The starting design was a 125-residue nanobody modelled against bacterial beta-phosphoglucomutase. Every statement about binding here comes from computed structures, and neither the poses nor the outcomes were measured.

Target sequence: MPRAIGLLFDMDGVVCDNMPAHEEAWRRFFRGHGLEIDPRDFRENTMGMPTREVLRYYFKRDVSTAEAEELAASKESLYRELYLPTRAPAAGLVEFLTSARAKGHKLGLGTGSKADNVTFILDGLGLRPLFDAVVDASMVTRGKPDPETWLTLAEHLGAAPADCVVFEDSLLGEEAARRAGMAVVALATSHREDEFRHASVAVRDFRGLTPDRAAALAR

Starting nanobody: DVQLVESGGGLVQAGGSLRLSCAASGFTSDPPYEYWGRQAPGKGREWVSGIINLDNKIAYASSVKGRFTISRDNAKNTLYLQMNNLKPEDTALYYCAKLAPDEDDPSGDRSYTYWGQGTQVTVSS

Co-folded model of the target and the binder:
Amino acid sequence: MPRAIGLLFDMDGVVCDNMPAHEEAWRRFFRGHGLEIDPRDFRENTMGMPTREVLRYYFKRDVSTAEAEELAASKESLYRELYLPTRAPAAGLVEFLTSARAKGHKLGLGTGSKADNVTFILDGLGLRPLFDAVVDASMVTRGKPDPETWLTLAEHLGAAPADCVVFEDSLLGEEAARRAGMAVVALATSHREDEFRHASVAVRDFRGLTPDRAAALAR
Amino acid sequence: DVQLVESGGGLVQAGGSLRLSCAASGFTSDPPYEYWGRQAPGKGREWVSGIINLDNKIAYASSVKGRFTISRDNAKNTLYLQMNNLKPEDTALYYCAKLAPDEDDPSGDRSYTYWGQGTQVTVSS
């Protein structure tokens, strides 16, 4: 019997186009702390960094894990308020997921976000029942580019890493997939197509992709 | 032609009930996924409830669970949403959506989402 193909999706910038809301949330968060951040500096020097490292960069001091968690909760609350009015699935996503399920593929969501943000997106947009497994930040000990998130998700789906394809918009997530031994489809939402070093295919959204084409990238 | 026509909206007092209908025509097979969504002015789209026919699963948004019931009548090609114990925050344009194979896709791999125009539900306090 052929092995199930695992299709593994990042959340932010992949299942929804929410990165502009995250950027605005950071801007407002830092302004509330007396810092007016420059958008170019933010994009050039903090994009893709873990929350604690973004905080260290702008506060110019060490930030403990406990303090970073408290500050992150504040920023994430701002993000949810900002994104709610335009919250929507990525173009073509629901059609893609539904077609992939009809072809027998296993669908997983793997994210560095915590449960409140997963609930906000997956339950708010009705996406949760379309996924066979979800791995969030609380289920792993190391973040991207460590492969743990993708390997844990593949294990929950019962799929070997070589039978998995990762959908990512970030360079750190692409590297995590490479380390996990998984093929990558890049979503060119936050980065240009030519910035990805390991992705087999780059698309702007799911309207440009079919389940058979994506699944064929796994070996 | 594929058509989806919603009906059953209107003005209702808080605590009241409405039943929405979505009549479908022009579909050649059962849709693998069909659902109700809603949109209040100035808000993003909110998924309300869906039937995933591929898995025989029904799901509800947490904000409506226990108050709303989705169902379908295959003989009439009609999707329903029974809405009980309505609240002012349920005020929105309610629309149905159904996925079907993309007729222009020779591979048969892609689906297309069809939406109705929607029916307005207004809940007064």

Residues are numbered sequentially along each chain, not by an antibody scheme. The nanobody lay across the target helix running from V94 to K103. CDR1 rested on target V94, T98 and L130, while CDR2 reached target R101, A102, P129 and L130. CDR3 followed the helix from target E95 to K103 and extended to T210 and D212. From the framework, binder W47 leaned on target L125 and G126.

## Design 1: L54->F + A59->M

Both mutations fell in CDR2, where binder L54 lay against target R101 and A102, and binder A59 against target P129. The predicted change in binding was a decrease. The variant could not be placed reliably, so its contacts were unknown. Either larger side chain may have crowded the interface, but their effects could not be separated.

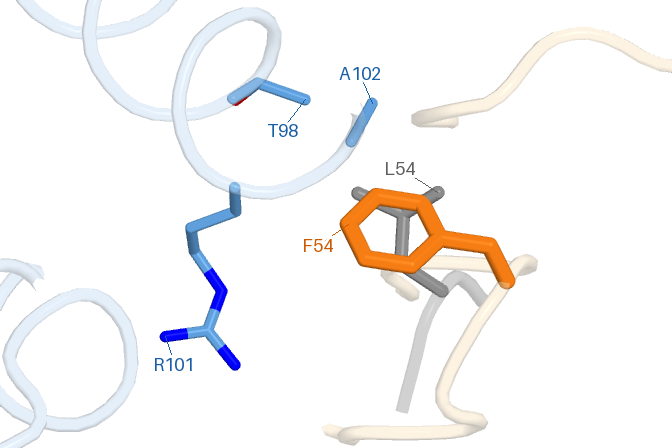
Binder L54->F, with the old side chain in gray, the new one in orange, and target T98, R101 and A102 in blue. The close-ups each come from a single predicted structure, whose polar contacts are dashed; a bond that most other predictions lack is treated as absent in the text.

## Design 2: Y33->N

In CDR1, binder Y33 sat on the hydrophobic target residues V94 and L130. Our model estimated that Y33->N diminished binding. No dependable pose emerged, but a short, polar asparagine probably could not cover this patch as the aromatic ring had.

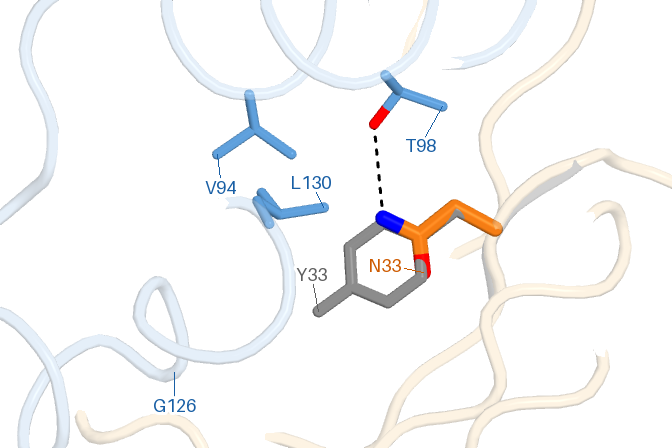
Binder Y33->N beside target V94, T98, G126 and L130.

## Design 3: Y33->R + Y112->F

Arginine replaced the same binder tyrosine over target V94 and L130, and phenylalanine replaced CDR3's Y112, which only grazed target E95. The variant behaved in prediction as a compromised binder, and its placement was uncertain. A charged group would plausibly suit the hydrophobic patch poorly, although the second mutation may also have contributed.

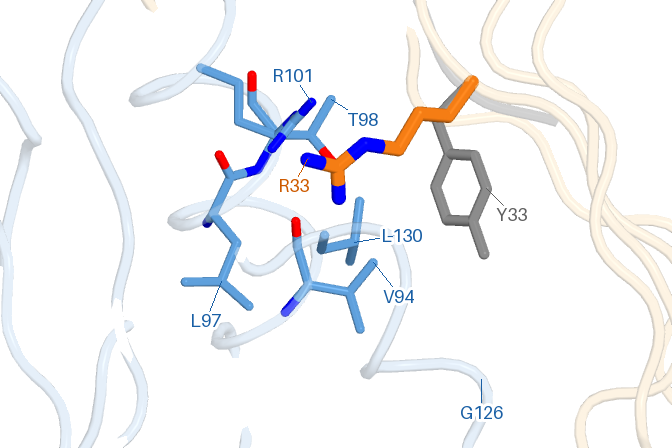
Binder Y33->R laid onto the earlier design's pose, with target V94, L97, T98, R101, G126 and L130.

## Design 4: L54->F + L99->H

This design exchanged two binder leucines for rings: L54, beside target R101 and A102, and CDR3's L99, which touched target V94, E95 and T98. The computed effect was a decrease in binding, with no trustworthy pose to inspect. The rigid, more polar histidine may have fitted the helix badly. L54->F was shared with design 1, however, and could equally have been responsible.

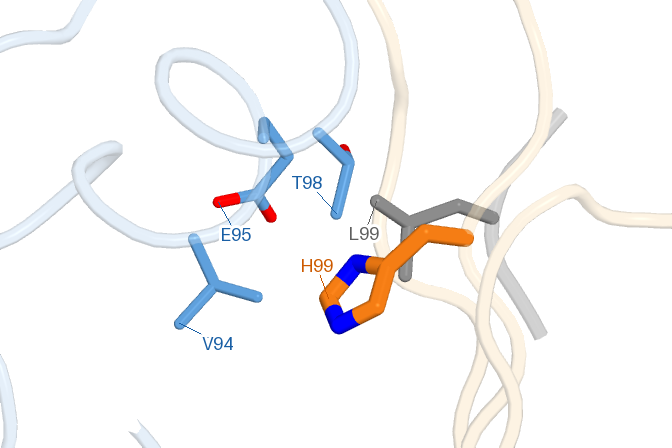
Binder L99->H beside target V94, E95 and T98.

## Design 5: Y33->L

Leucine kept binder position 33 hydrophobic but removed the ring that had covered target V94 and L130. Our model estimated that Y33->L weakened binding, and it did not settle on a pose. Read alongside Y33->N, this suggested that hydrophobicity alone was insufficient and that the ring's reach or flat shape mattered.

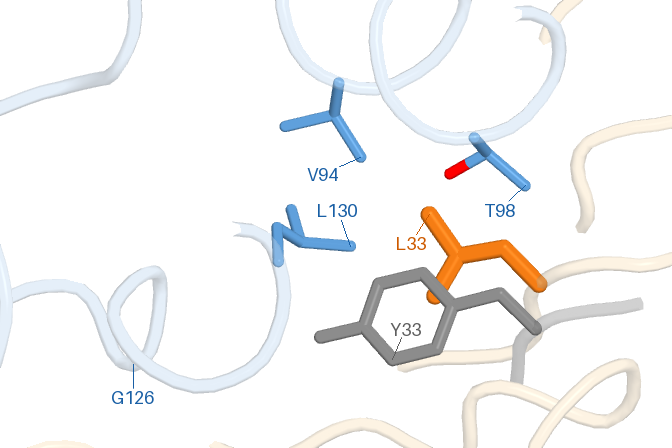
Binder Y33->L with target V94, T98, G126 and L130.

## Design 6: T113->R

Binder T113, in CDR3, lay against target E95 and hydrogen-bonded to it. Variant T113->R was predicted to be a poorer binder than the running best, still the starting design. Its contacts could not be read with confidence. Arginine can pair with glutamate, but it may have been too long for a space that threonine already spanned.

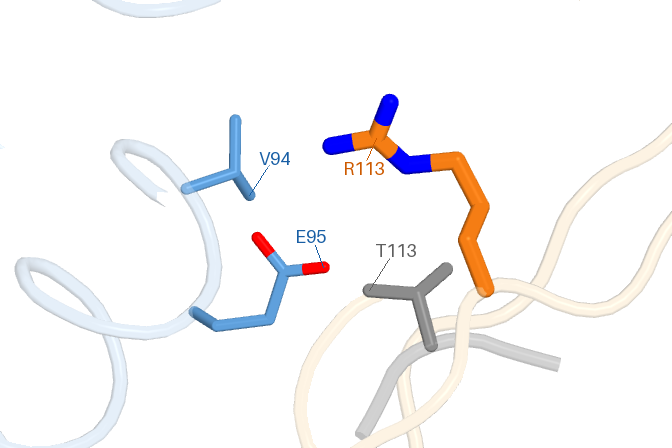
Binder T113->R near target V94 and E95.

## Design 7: L99->V

This mutation shortened binder L99, the CDR3 residue lying on target V94, E95 and T98. The predicted change was a large increase in binding, and the design became the running best.

Binder V99 kept its contacts with target E95 and T98 but no longer reached V94. The backbone of binder D109 also lost a hydrogen bond to target S99. These losses did not explain the gain; one possibility is that the compact valine let the nanobody sit against the helix with less strain.

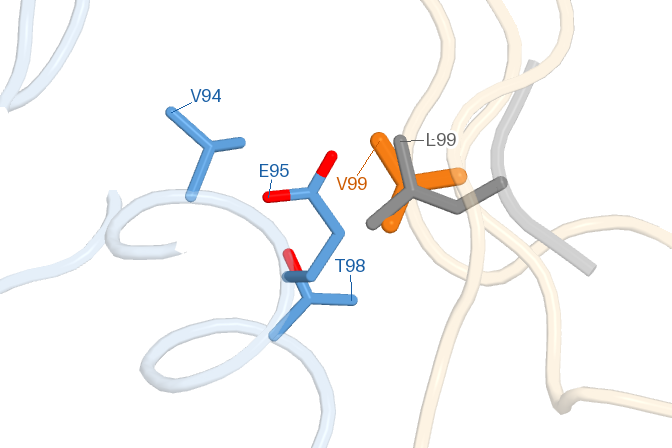
Binder L99->V facing target V94, E95 and T98.

## Design 8: I52->V + Y112->K

Binder I52, in CDR2, touched target P129 and L130, while binder Y112 brushed target E95. Our model estimated that I52->V + Y112->K boosted binding, so both joined L99->V in the running best.

Binder V52 retained only target P129, and binder K112 still made little contact with target E95. Binder K57 lost a hydrogen bond to the backbone of target P129. Valine may have eased crowding, or lysine may have offered a favorable charge near the glutamate, but this design could not tell them apart.

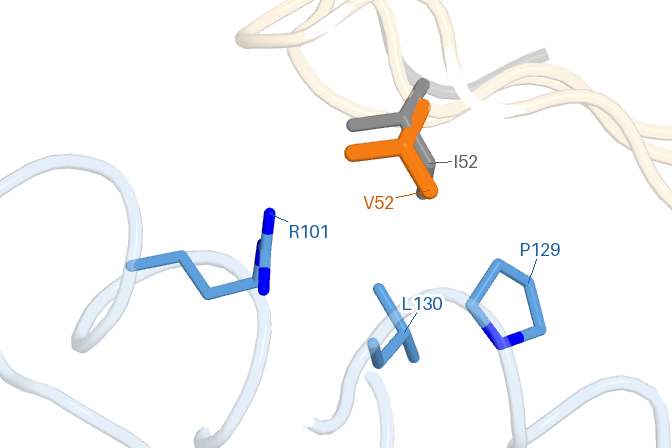
Binder I52->V beside target R101, P129 and L130.

## Design 9: N56->D

Binder N56, in CDR2, had no persistent contact with the target. Variant N56->D behaved in prediction as roughly equivalent to the running best and was not kept. The aspartate also stayed clear of the target, which probably explained why its charge mattered little. Nearby, binder L54 lost touch with target A102.

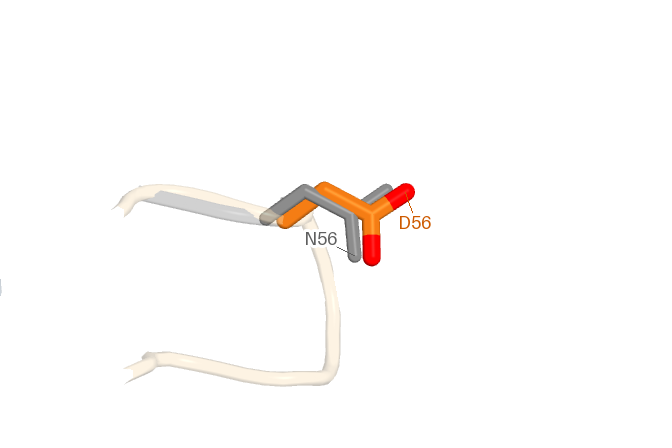
Binder N56->D, with no target residue close enough to be drawn.

## Design 10: Y33->W

In the running best, binder Y33 covered target V94 and L130 and hydrogen-bonded to the backbone of target G126. Predicted binding was essentially unchanged by Y33->W, and tyrosine stayed.

Tryptophan touched target L130 but gave up V94 and the hydrogen bond, while binder L54 slipped off target R101. Its broad ring may have compensated for these losses. Since asparagine and leucine had fared worse, as had the design containing arginine, the position appeared to prefer an aromatic side chain.

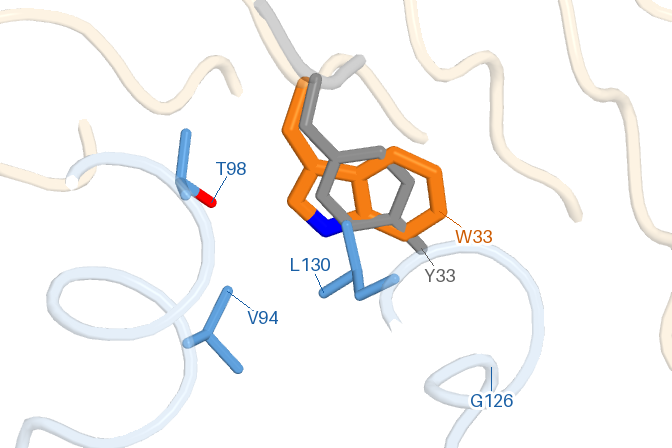
Binder Y33->W among target V94, T98, G126 and L130.

## Design 11: D109->I

Binder D109, in CDR3, nestled among target K103, T210 and D212. It formed a salt bridge with the lysine and hydrogen bonds to the threonine and the backbone of target D212, despite that residue's matching charge. Our model estimated that D109->I greatly diminished binding.

Isoleucine touched only target T210. Binder S111 also lost its hydrogen bonds to target S99, and binder K57 was no longer close to target R101. A hydrocarbon side chain cannot supply aspartate's polar interactions, and their removal probably loosened this stretch of the loop.

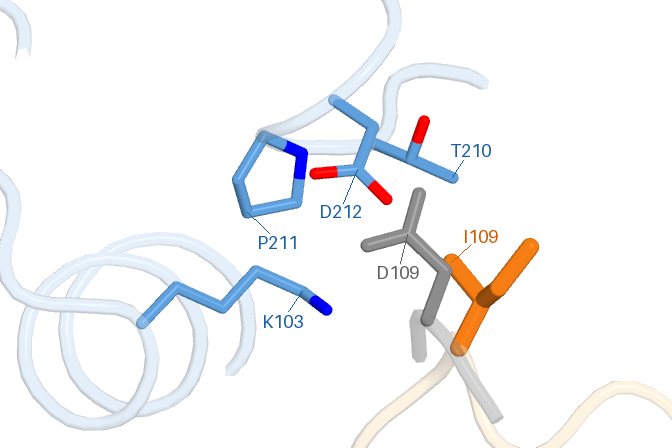
Binder D109->I with target K103, T210, P211 and D212.

## Design 12: S111->A

Binder S111, also in CDR3, rested on target E95 and hydrogen-bonded to target S99 through its side chain and backbone. Variant S111->A was modelled as an improved binder and became the running best.

Alanine kept the contact with target E95 without those hydrogen bonds, and the backbone of binder D109 again bonded to target S99. A hydroxyl must shed water to enter an interface, so serine's bond may not have repaid that cost. The loop may also have settled better around the smaller residue.

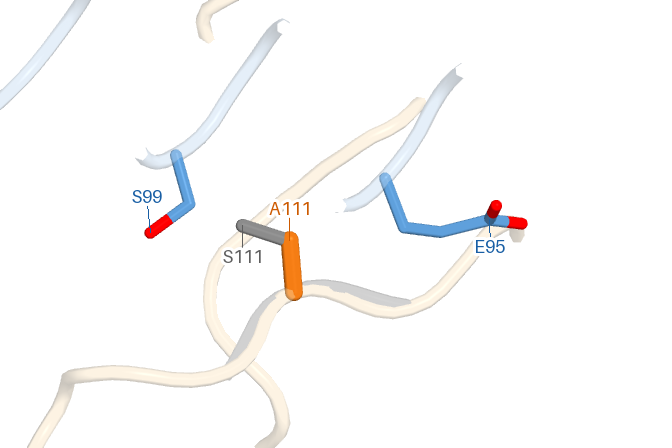
Binder S111->A next to target E95 and S99.

## Design 13: K57->W + D109->H

Binder K57, in CDR2, lay on target P129, close to the similarly charged target R101. Binder D109 held its polar network with target S99, K103, T210 and D212. The computed change for the pair was a large decrease in binding, and no reliable pose was found. Losing the aspartate's charge was a plausible cause, given D109->I, but the bulky tryptophan could have added to the damage.

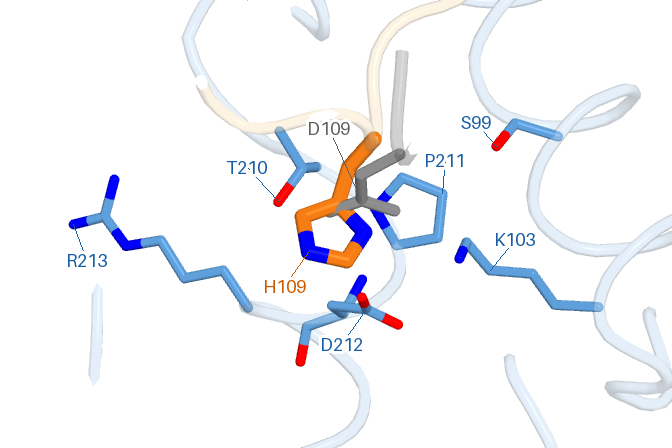
Binder D109->H laid onto the earlier design's pose, with target S99, K103 and T210 through R213.

## Design 14: D55->Q

Binder D55, in CDR2, formed a salt bridge with target R101. Our model estimated that D55->Q reduced binding.

Glutamine still hydrogen-bonded to target R101, but binder L54 lost its contact with that arginine. Binder K57 gained hydrogen bonds to the target backbone at P129 and F131. These new bonds apparently could not replace the charge pair, perhaps because the aspartate had also offset repulsion between binder K57 and target R101.

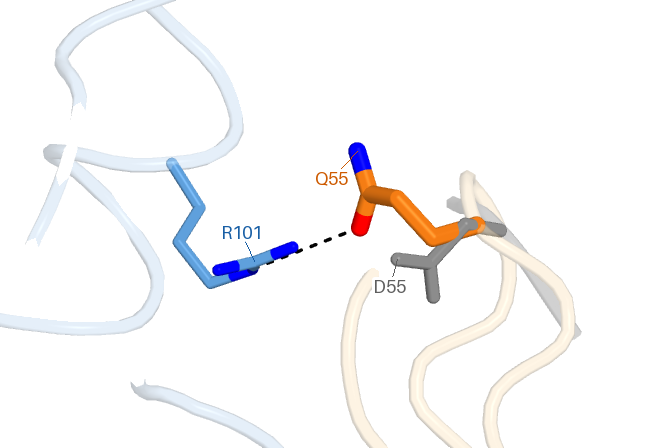
Binder D55->Q beside target R101.

## Design 15: V52->I + D55->N

Binder V52, resting on target P129, reverted to isoleucine, and binder D55, paired with target R101, became the similarly sized but neutral asparagine. The variant behaved in prediction as a severely compromised binder.

Binder I52 touched target L130 instead of P129. Binder N55 scarcely reached target R101, and binder K57 no longer lay near that arginine. The lost salt bridge was a likely contributor, consistent with D55->Q, and the extra bulk may have shifted CDR2, but neither mutation was tested alone.

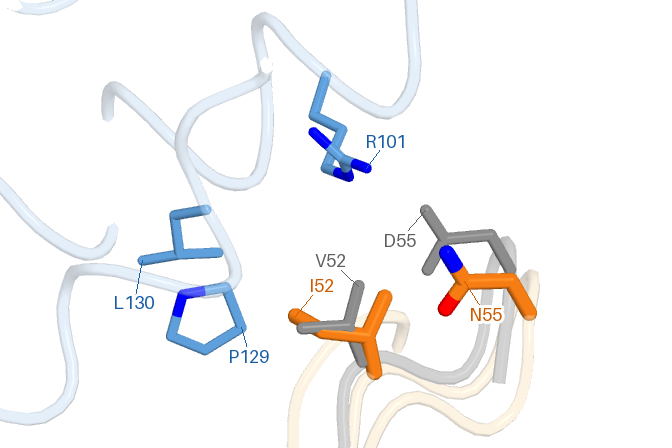
Binder V52->I + D55->N with target R101, P129 and L130.

## What the predictions favored

The best overall was design 12, carrying I52->V + L99->V + S111->A + Y112->K. It was predicted to bind far better than the start, and its interface was modelled with confidence.

Final nanobody: DVQLVESGGGLVQAGGSLRLSCAASGFTSDPPYEYWGRQAPGKGREWVSGIVNLDNKIAYASSVKGRFTISRDNAKNTLYLQMNNLKPEDTALYYCAKVAPDEDDPSGDRAKTYWGQGTQVTVSS

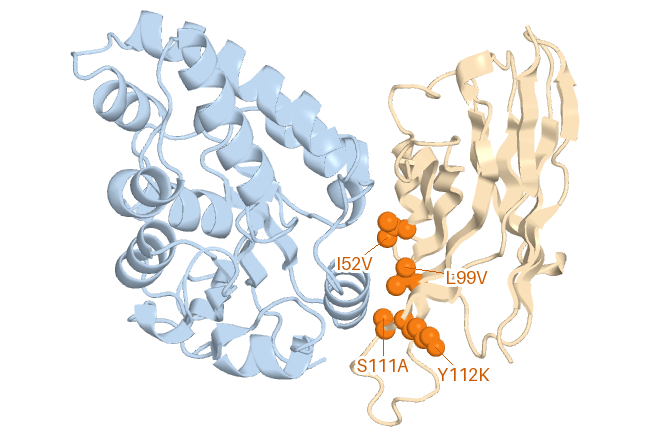
The whole final complex, with the target in pale blue, the binder in pale orange and the side chains that differ from the start as orange spheres.

The predictions favored aspartates at binder positions 55 and 109, opposite target R101 and K103. They also favored an aromatic ring at binder position 33, over the hydrophobic patch around target L130, where tyrosine and tryptophan did about equally well. Against the target helix, compact binder residues did best: valine at 99, alanine at 111 and threonine at 113. Valine at binder position 52 and lysine at 112 were supported as a pair, while binder position 56 tolerated a new charge.

The changes to avoid, by these predictions, were neutralizing either key aspartate, removing the ring at binder position 33, and placing a long arginine at 113. Larger side chains in CDR2 were also suspect, though they appeared only alongside other mutations. Overall, the modelled target preferred a binder with acidic partners for its basic residues, an aromatic cover for its hydrophobic patch, and small side chains where CDR3 crossed its helix.